The surface covered by this nanobody was made of helices and short loops from two parts of the target chain, one in its first half and one at its C-terminal end. The target was a MarR family winged helix-turn-helix transcriptional regulator from Bacillales.

Target sequence: MNPFDKYISTLLNQANTKIHTAVKNKIAPYQLAPEQSLILFVLRLEDGLTQKEIGELLGKDKANIARMAANLEEKGFIRREQDPESRRNLKLYLTPTGSKVYEEAYSVFEEYDALISNRLTPEELKQLKILLLKLMDF

Starting nanobody: EVQLVESGGGLVQAGGSLRLFCAASGFRLRLYWVAWLRQAPGKRREWVALIETKGNTLYADSVKDRFTISRDNAKNTVSLQMNSLKPEDTAIYFCARLNYGGPPLWGQGTQVTVSS

Here is the predicted structure of the unmutated complex.
């Protein structure tokens, strides 16, 4: 018995890996890794979040967020300010360059999402969300 | 600290209505997908309703057209309006904050009991 045929977790991992690789390759010209682009996405929704708040949102520890934020700051995509209410927290803000880079990369994300979503009917997309939510309740 | 607190549960007669609230503290609820789930005695927890950051909603078939999830970002709350309640809706109701990457944050739950 082939274990890859038996386990749904293997199929989920294969699907995730294909999507992640496609996104990584398409956003690389914008000097972004997929994990770093999530920080820009969050700041586009709400500017001035602390590194702690971003870590909680993305499920990443403080050191990981600080490292990625430092890299984005070196590229000029964000700026960091000390939180006046907490000396240990930094607030992150998009720069004009970071906002522009995000918008150019965002069109690529939209294009790939549409290619994936168009393979399914609207009903199938809703059911897929429900099924994934059931699995994440784990 | 970071937490979700459910409220508004109670005892209600079949056919009645109840409104549940999920209040967040320590973070901005508007940044997250929020779900209501329920667990009846001796049963697995099941999802009930979901609201996305943009306001799109999804419902389990068993509650569709009877329950409405809504978001109040100014109050940092999500609510669940439950109409036409049935005894099979009796459960502990939980709200959950879904992260972009990582485990959900759960509330402690609020009891809803629907009597015949």

All structures and outcomes here were computed from models of the interface, and none was measured. Residues are numbered sequentially along each chain, not by an antibody scheme. Substitutions were always in the nanobody, and each variant was compared with the current lead, the best design up to that point.

## Variant 1: Y32F/G102I

Y32F/G102I came out behind in the prediction, so the starting design remained the current lead. In CDR1, Y32 had rested against target L57, whereas phenylalanine found no stable partner. I102 in CDR3 only grazed target L57 and L58, and nanobody Y100 lost its backbone hydrogen bond to target L57. Either removing the hydroxyl or replacing a flexible glycine may have shifted the loops.

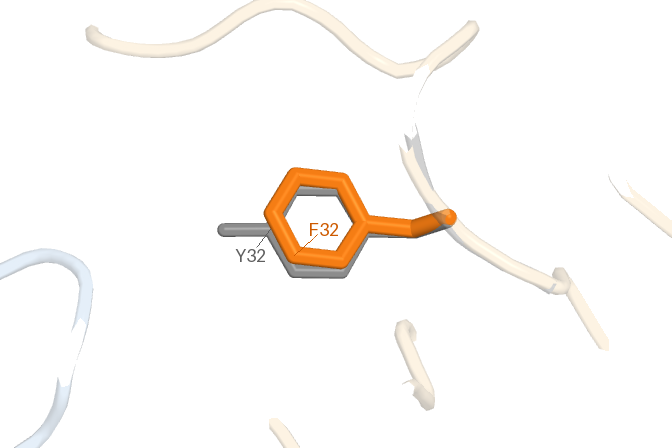
Y32F with the old binder laid onto the new pose, the old side chain gray and the new orange; target residues, blue in other close-ups, are too distant to be drawn. Each close-up shows one of several predicted models, with close polar atoms joined by dashes; the text goes by what most predictions agree on, which may be fewer bonds.

## Variant 2: T53V/R97S

T53V/R97S was a predicted gain and became the current lead. T53 in CDR2 had made no lasting contact, but valine, with a methyl in place of the hydroxyl, settled against target L45. At the base of CDR3, serine gave up arginine's faint touch on target E56, while nanobody L31 and N99 both gained contact with target L57. Better hydrophobic packing was a plausible cause, although neither substitution was tested alone.

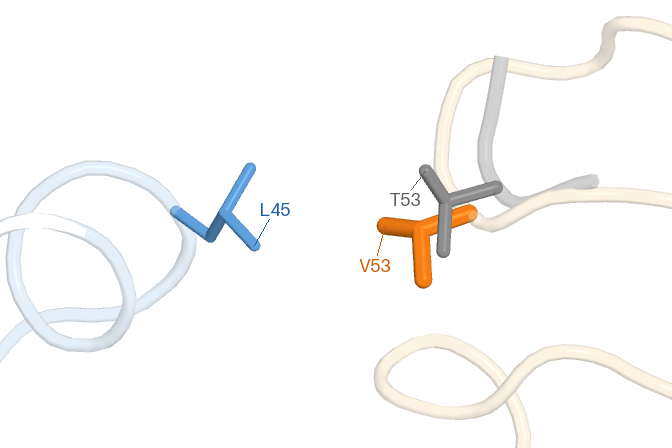
T53V, shown with target L45.

## Variant 3: R30K/N99R

R30K/N99R left the prediction about level and was not kept. Lysine preserved the salt bridge from CDR1 to target E46. In CDR3, N99 had hydrogen-bonded to the backbone of target E56 and leaned on target L57, and arginine exchanged these for a salt bridge with E56. New hydrogen bonds also formed nearby, but the gains and losses apparently canceled.

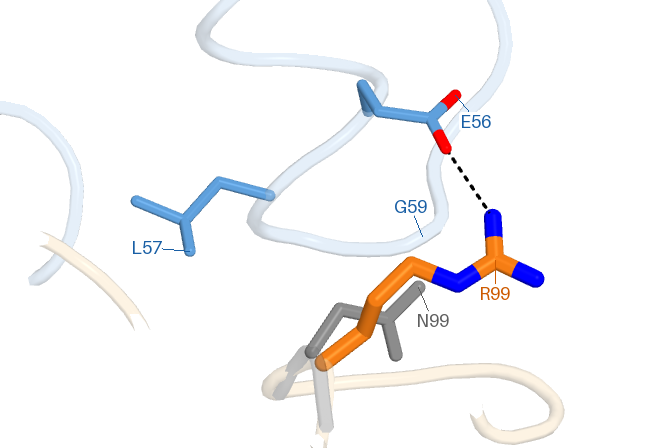
N99R, shown with target E56, L57 and G59.

## Variant 4: Y32W/E52D/G101A

Y32W/E52D/G101A was computed to be strongly unfavorable and was discarded. Aspartate, one methylene shorter than glutamate, lost the salt bridge from CDR2 to target K129. W32 still lay against target L57, and A101 in CDR3 stayed at the fringe of the interface, as glycine had. The broken bridge was the most visible change, but with three substitutions at once it could not be assigned the blame.

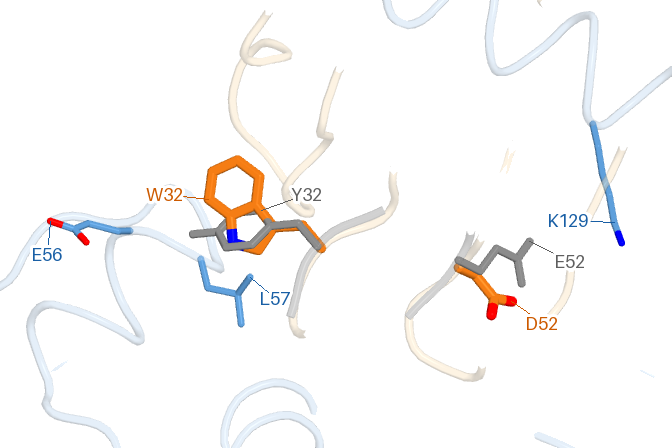
Y32W and E52D, shown with target E56, L57 and K129.

## Variant 5: Y59I/G101H

With Y59I/G101H, the nanobody was predicted to bind more weakly, and the current lead stood. I59 in CDR2 made a backbone hydrogen bond to target K126, and H101 pressed against target L58, both closer contacts than before. However, nanobody N99 lost its hydrogen bond to the backbone of target E56. That loss may have outweighed the additions, perhaps because the bulkier histidine displaced CDR3.

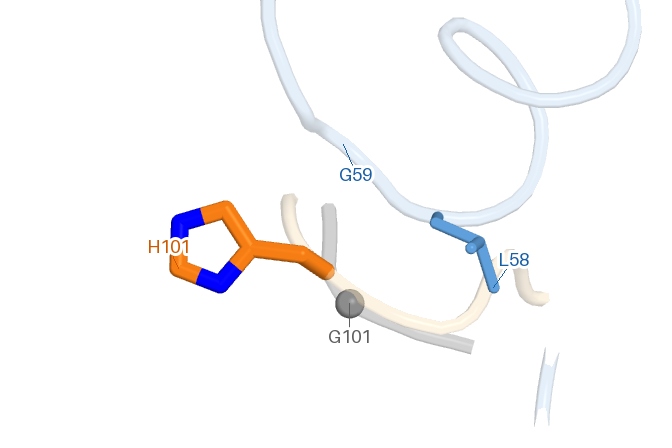
G101H, shown with target L58 and G59.

## Variant 6: R30I/L58Q

R30I/L58Q produced a large predicted loss and was dropped. Isoleucine could not replace the salt bridge between nanobody R30 and target E46. In CDR2, nanobody L58 had lain along target K126 and K129, whose long carbon stems can accommodate a nonpolar neighbor, while glutamine hardly reached them. Two separate parts of the interface lost contact together, so their shares of the cost were unknown.

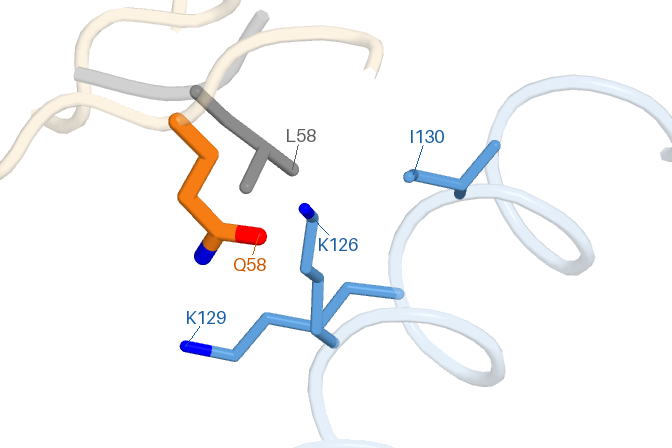
Nanobody L58Q, shown with target K126, K129 and I130.

## Variant 7: V53T/Y100F/P104L

V53T/Y100F/P104L fell behind in the prediction and was not carried forward. Returning to threonine removed the contact with target L45. In CDR3, F100 kept the backbone hydrogen bond to target L57 and sat against target V42 and L58, while L104 was as peripheral as proline had been. The result fitted variant 2 in suggesting that target L45 preferred a nonpolar partner, though the other substitutions may have contributed.

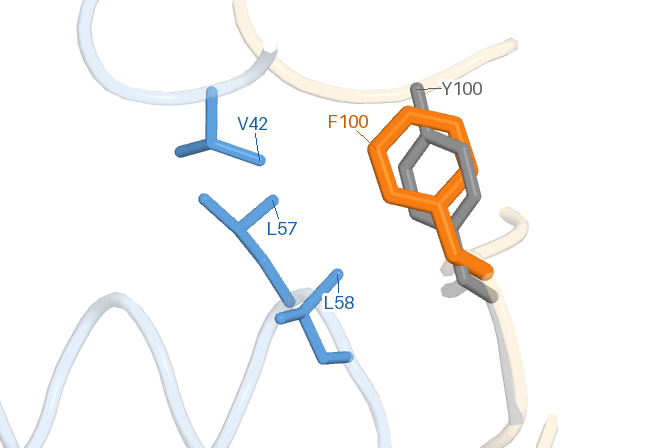
Y100F, shown with target V42, L57 and L58.

## Variant 8: P103Q

P103Q came out ahead in the prediction and joined T53V/R97S in the current lead. This CDR3 proline had no persistent target contact, and glutamine merely brushed target G59, so direct contacts did not explain the gain. Removing proline's ring may have let the loop relax. Elsewhere, nanobody K64 no longer sat near the like-charged target K126, although nanobody L58 lost its contact with target K129.

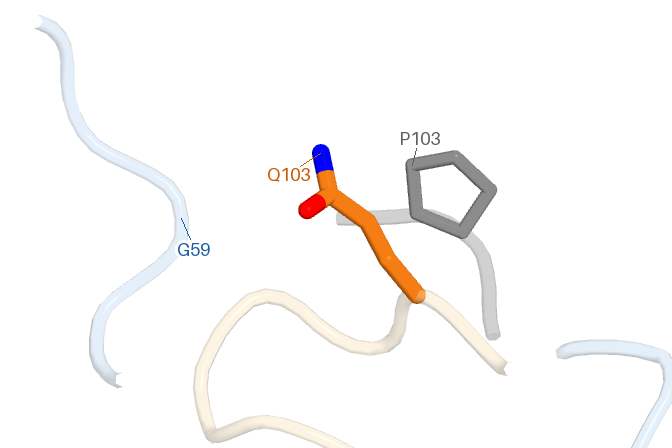
P103Q, shown with target G59.

## Variant 9: E52D/L58Q/G102I

A large predicted loss followed E52D/L58Q/G102I, leaving the current lead unchanged. Beforehand, nanobody E52 had paired with target K129, nanobody L58 had rested on target K126 and I130, and G102 had skimmed target M136. The variant could not be placed reliably on the target, so there were no new contacts to interpret. Each substitution had already appeared in an unfavorable combination, but none had been isolated.

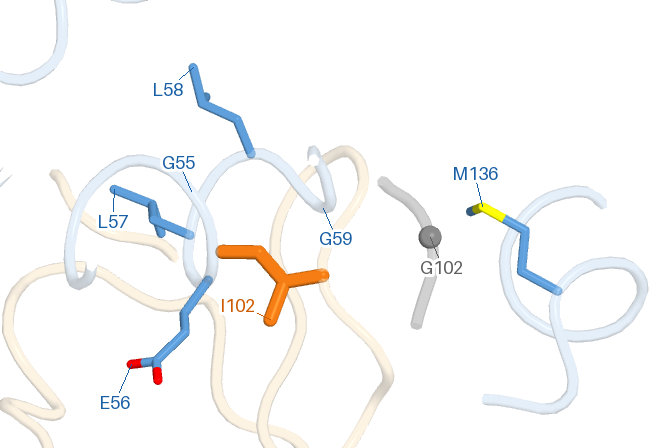
G102I, with the variant laid onto the earlier design's pose, shown with target G55, E56, L57, L58, G59 and M136.

## Variant 10: K54F/S97R/G101A

The K54F/S97R/G101A variant was predicted to bind more tightly and became the current lead. In CDR2, K54 had hydrogen-bonded to target Y106, whereas phenylalanine nestled against target F41 and L45, a nonpolar patch well suited to an aromatic ring. Nanobody R30 also gained a hydrogen bond to the backbone of target L45.

The restored R97 and the new A101 made only marginal contacts, so F54 was the likeliest contributor, though an unproven one. Nanobody K64 returned to the vicinity of target K126, suggesting that this pair of like charges was tolerable.

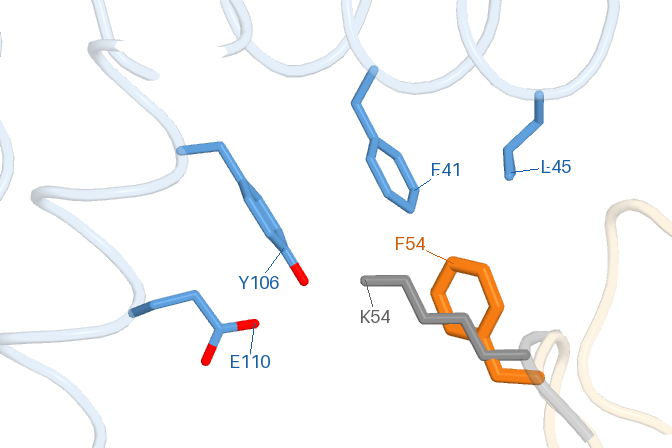
K54F, shown with target F41, L45, Y106 and E110.

## Variant 11: Y32M

Y32M was computed to be unfavorable and was set aside. Methionine still reached target L57, and nanobody R97 even gained a salt bridge with target E56. Yet nanobody Y100 lost its packing against target L58, and nanobody L58 slipped off target K129. Tyrosine may have helped position the surrounding loops, which would also fit the losses in the variants containing phenylalanine or tryptophan here.

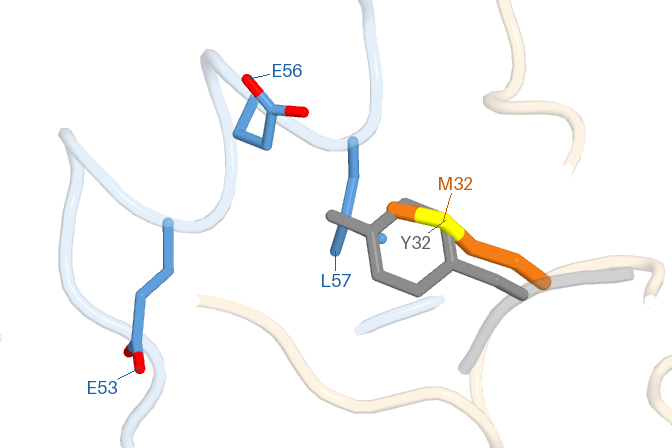
Y32M, shown with target E53, E56 and L57.

## Variant 12: E52D

On its own, E52D made little predicted difference, and the current lead kept glutamate. The shorter side chain again lost the salt bridge to target K129. Meanwhile nanobody D61 formed one with target K126, and V53 regained contact with target L45, possibly compensating. The E52 bridge looked dispensable in this background, which cautioned against blaming E52D alone for variants 4 and 9.

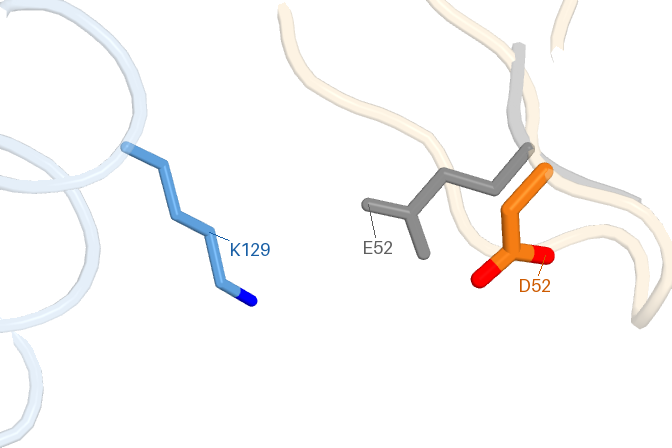
E52D, shown with target K129.

## Variant 13: L98R/Q103E

L98R/Q103E finished roughly even in the prediction and was not adopted. In CDR3, L98 had packed against target F138, and arginine kept that contact while extending to target M136, presumably using its long carbon stem. E103, like glutamine, only grazed target G59. Nanobody P104 lost its contact with target F138, and L58 of the nanobody lost target K126, which may have offset any benefit.

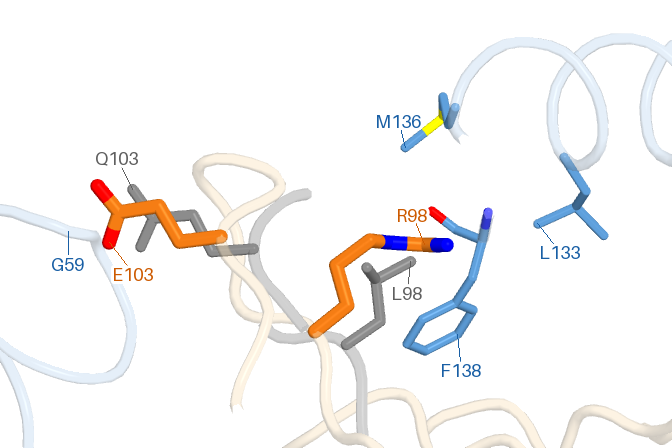
L98R and Q103E, shown with target G59, L133, M136 and F138.

## Variant 14: N99L

N99L came out far behind in the prediction and was rejected. Leucine is close to asparagine in size, but its side chain cannot donate a hydrogen bond. The link to the backbone of target E56 disappeared, along with the packing on target L57. Further away, nanobody L31 lost target L57, and nanobody A35 and A96 lost target F138. The small polar contact may have helped seat a much wider area.

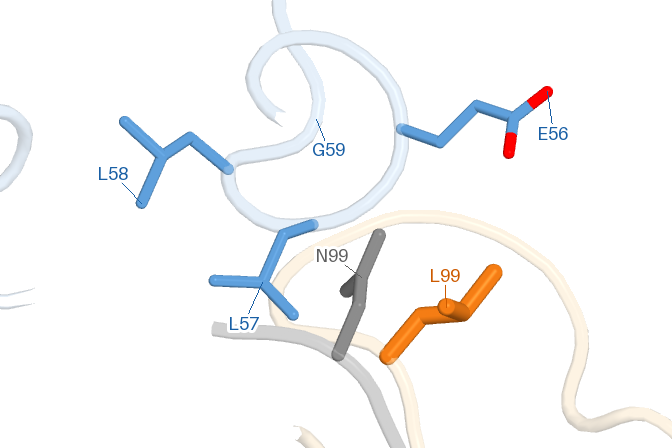
N99L, shown with target E56, L57, L58 and G59.

## Variant 15: N99G

N99G was a predicted loss, so asparagine stayed. Glycine lost the hydrogen bond to target E56 and retained only a light touch on target L57. The penalty was milder than with leucine, perhaps because the other contacts survived. Together with the neutral variant containing N99R, this suggested that the position needed a polar link to target E56.

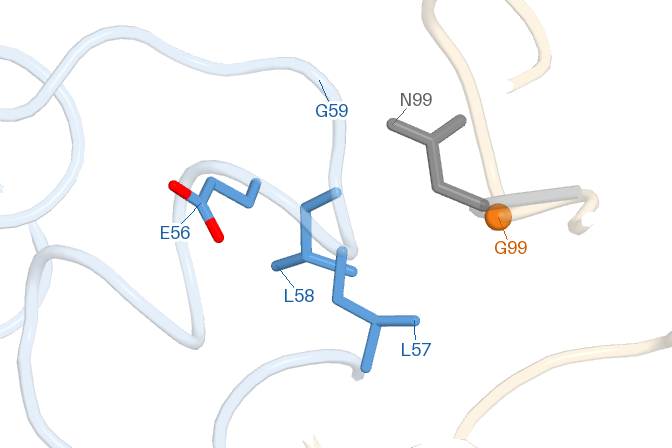
N99G, shown with target E56, L57, L58 and G59.

## The resulting design

The best design overall was variant 10, which was computed to be far more favorable than the start and had a confidently predicted interface. It carried T53V/K54F/G101A/P103Q, with position 97 back at its original arginine.

Final nanobody: EVQLVESGGGLVQAGGSLRLFCAASGFRLRLYWVAWLRQAPGKRREWVALIEVFGNTLYADSVKDRFTISRDNAKNTVSLQMNSLKPEDTAIYFCARLNYAGQPLWGQGTQVTVSS

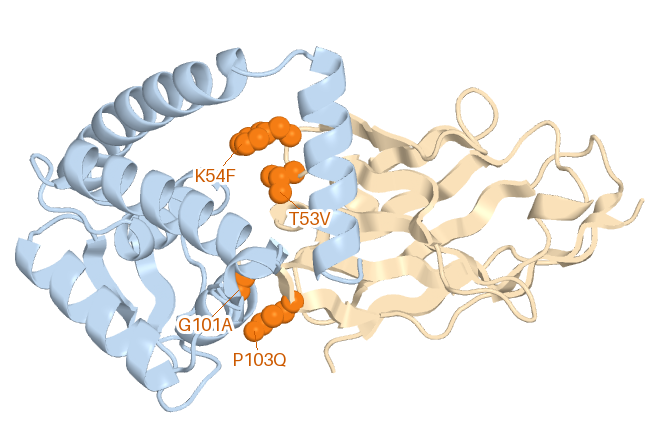
The whole final complex, with the target pale blue, the binder pale orange and the side chains that differ from the start as orange spheres.

## What this target wanted from a binder

The predictions favored nonpolar cover for the patch around target F41, V42, L45, L57 and L58. Nanobody L31, Y32, F54 and Y100 supplied it in the final model. Valine at 53 and phenylalanine at 54 each arrived in a favorable combination that added contact with target L45. At the target's C-terminal end, nanobody W47, L50 and L58 covered I130 and L133, while nanobody A35, A96, L98 and P104 surrounded target F138.

Single substitutions gave the firmest guidance. The predictions preferred asparagine at nanobody position 99, hydrogen-bonded to target E56, over leucine or glycine. They also preferred tyrosine to methionine at 32, and glutamine to proline at 103.

Positive side chains at nanobody positions 28 and 30 matched the acidic area around target E46 and E53, with lysine apparently acceptable at 30, whereas the salt bridge from nanobody E52 could be spared. Beyond protecting N99 and Y32, the predictions argued for avoiding R30I, L58Q, G101H and G102I in the nanobody, with the caveat that these were only ever tested in combinations.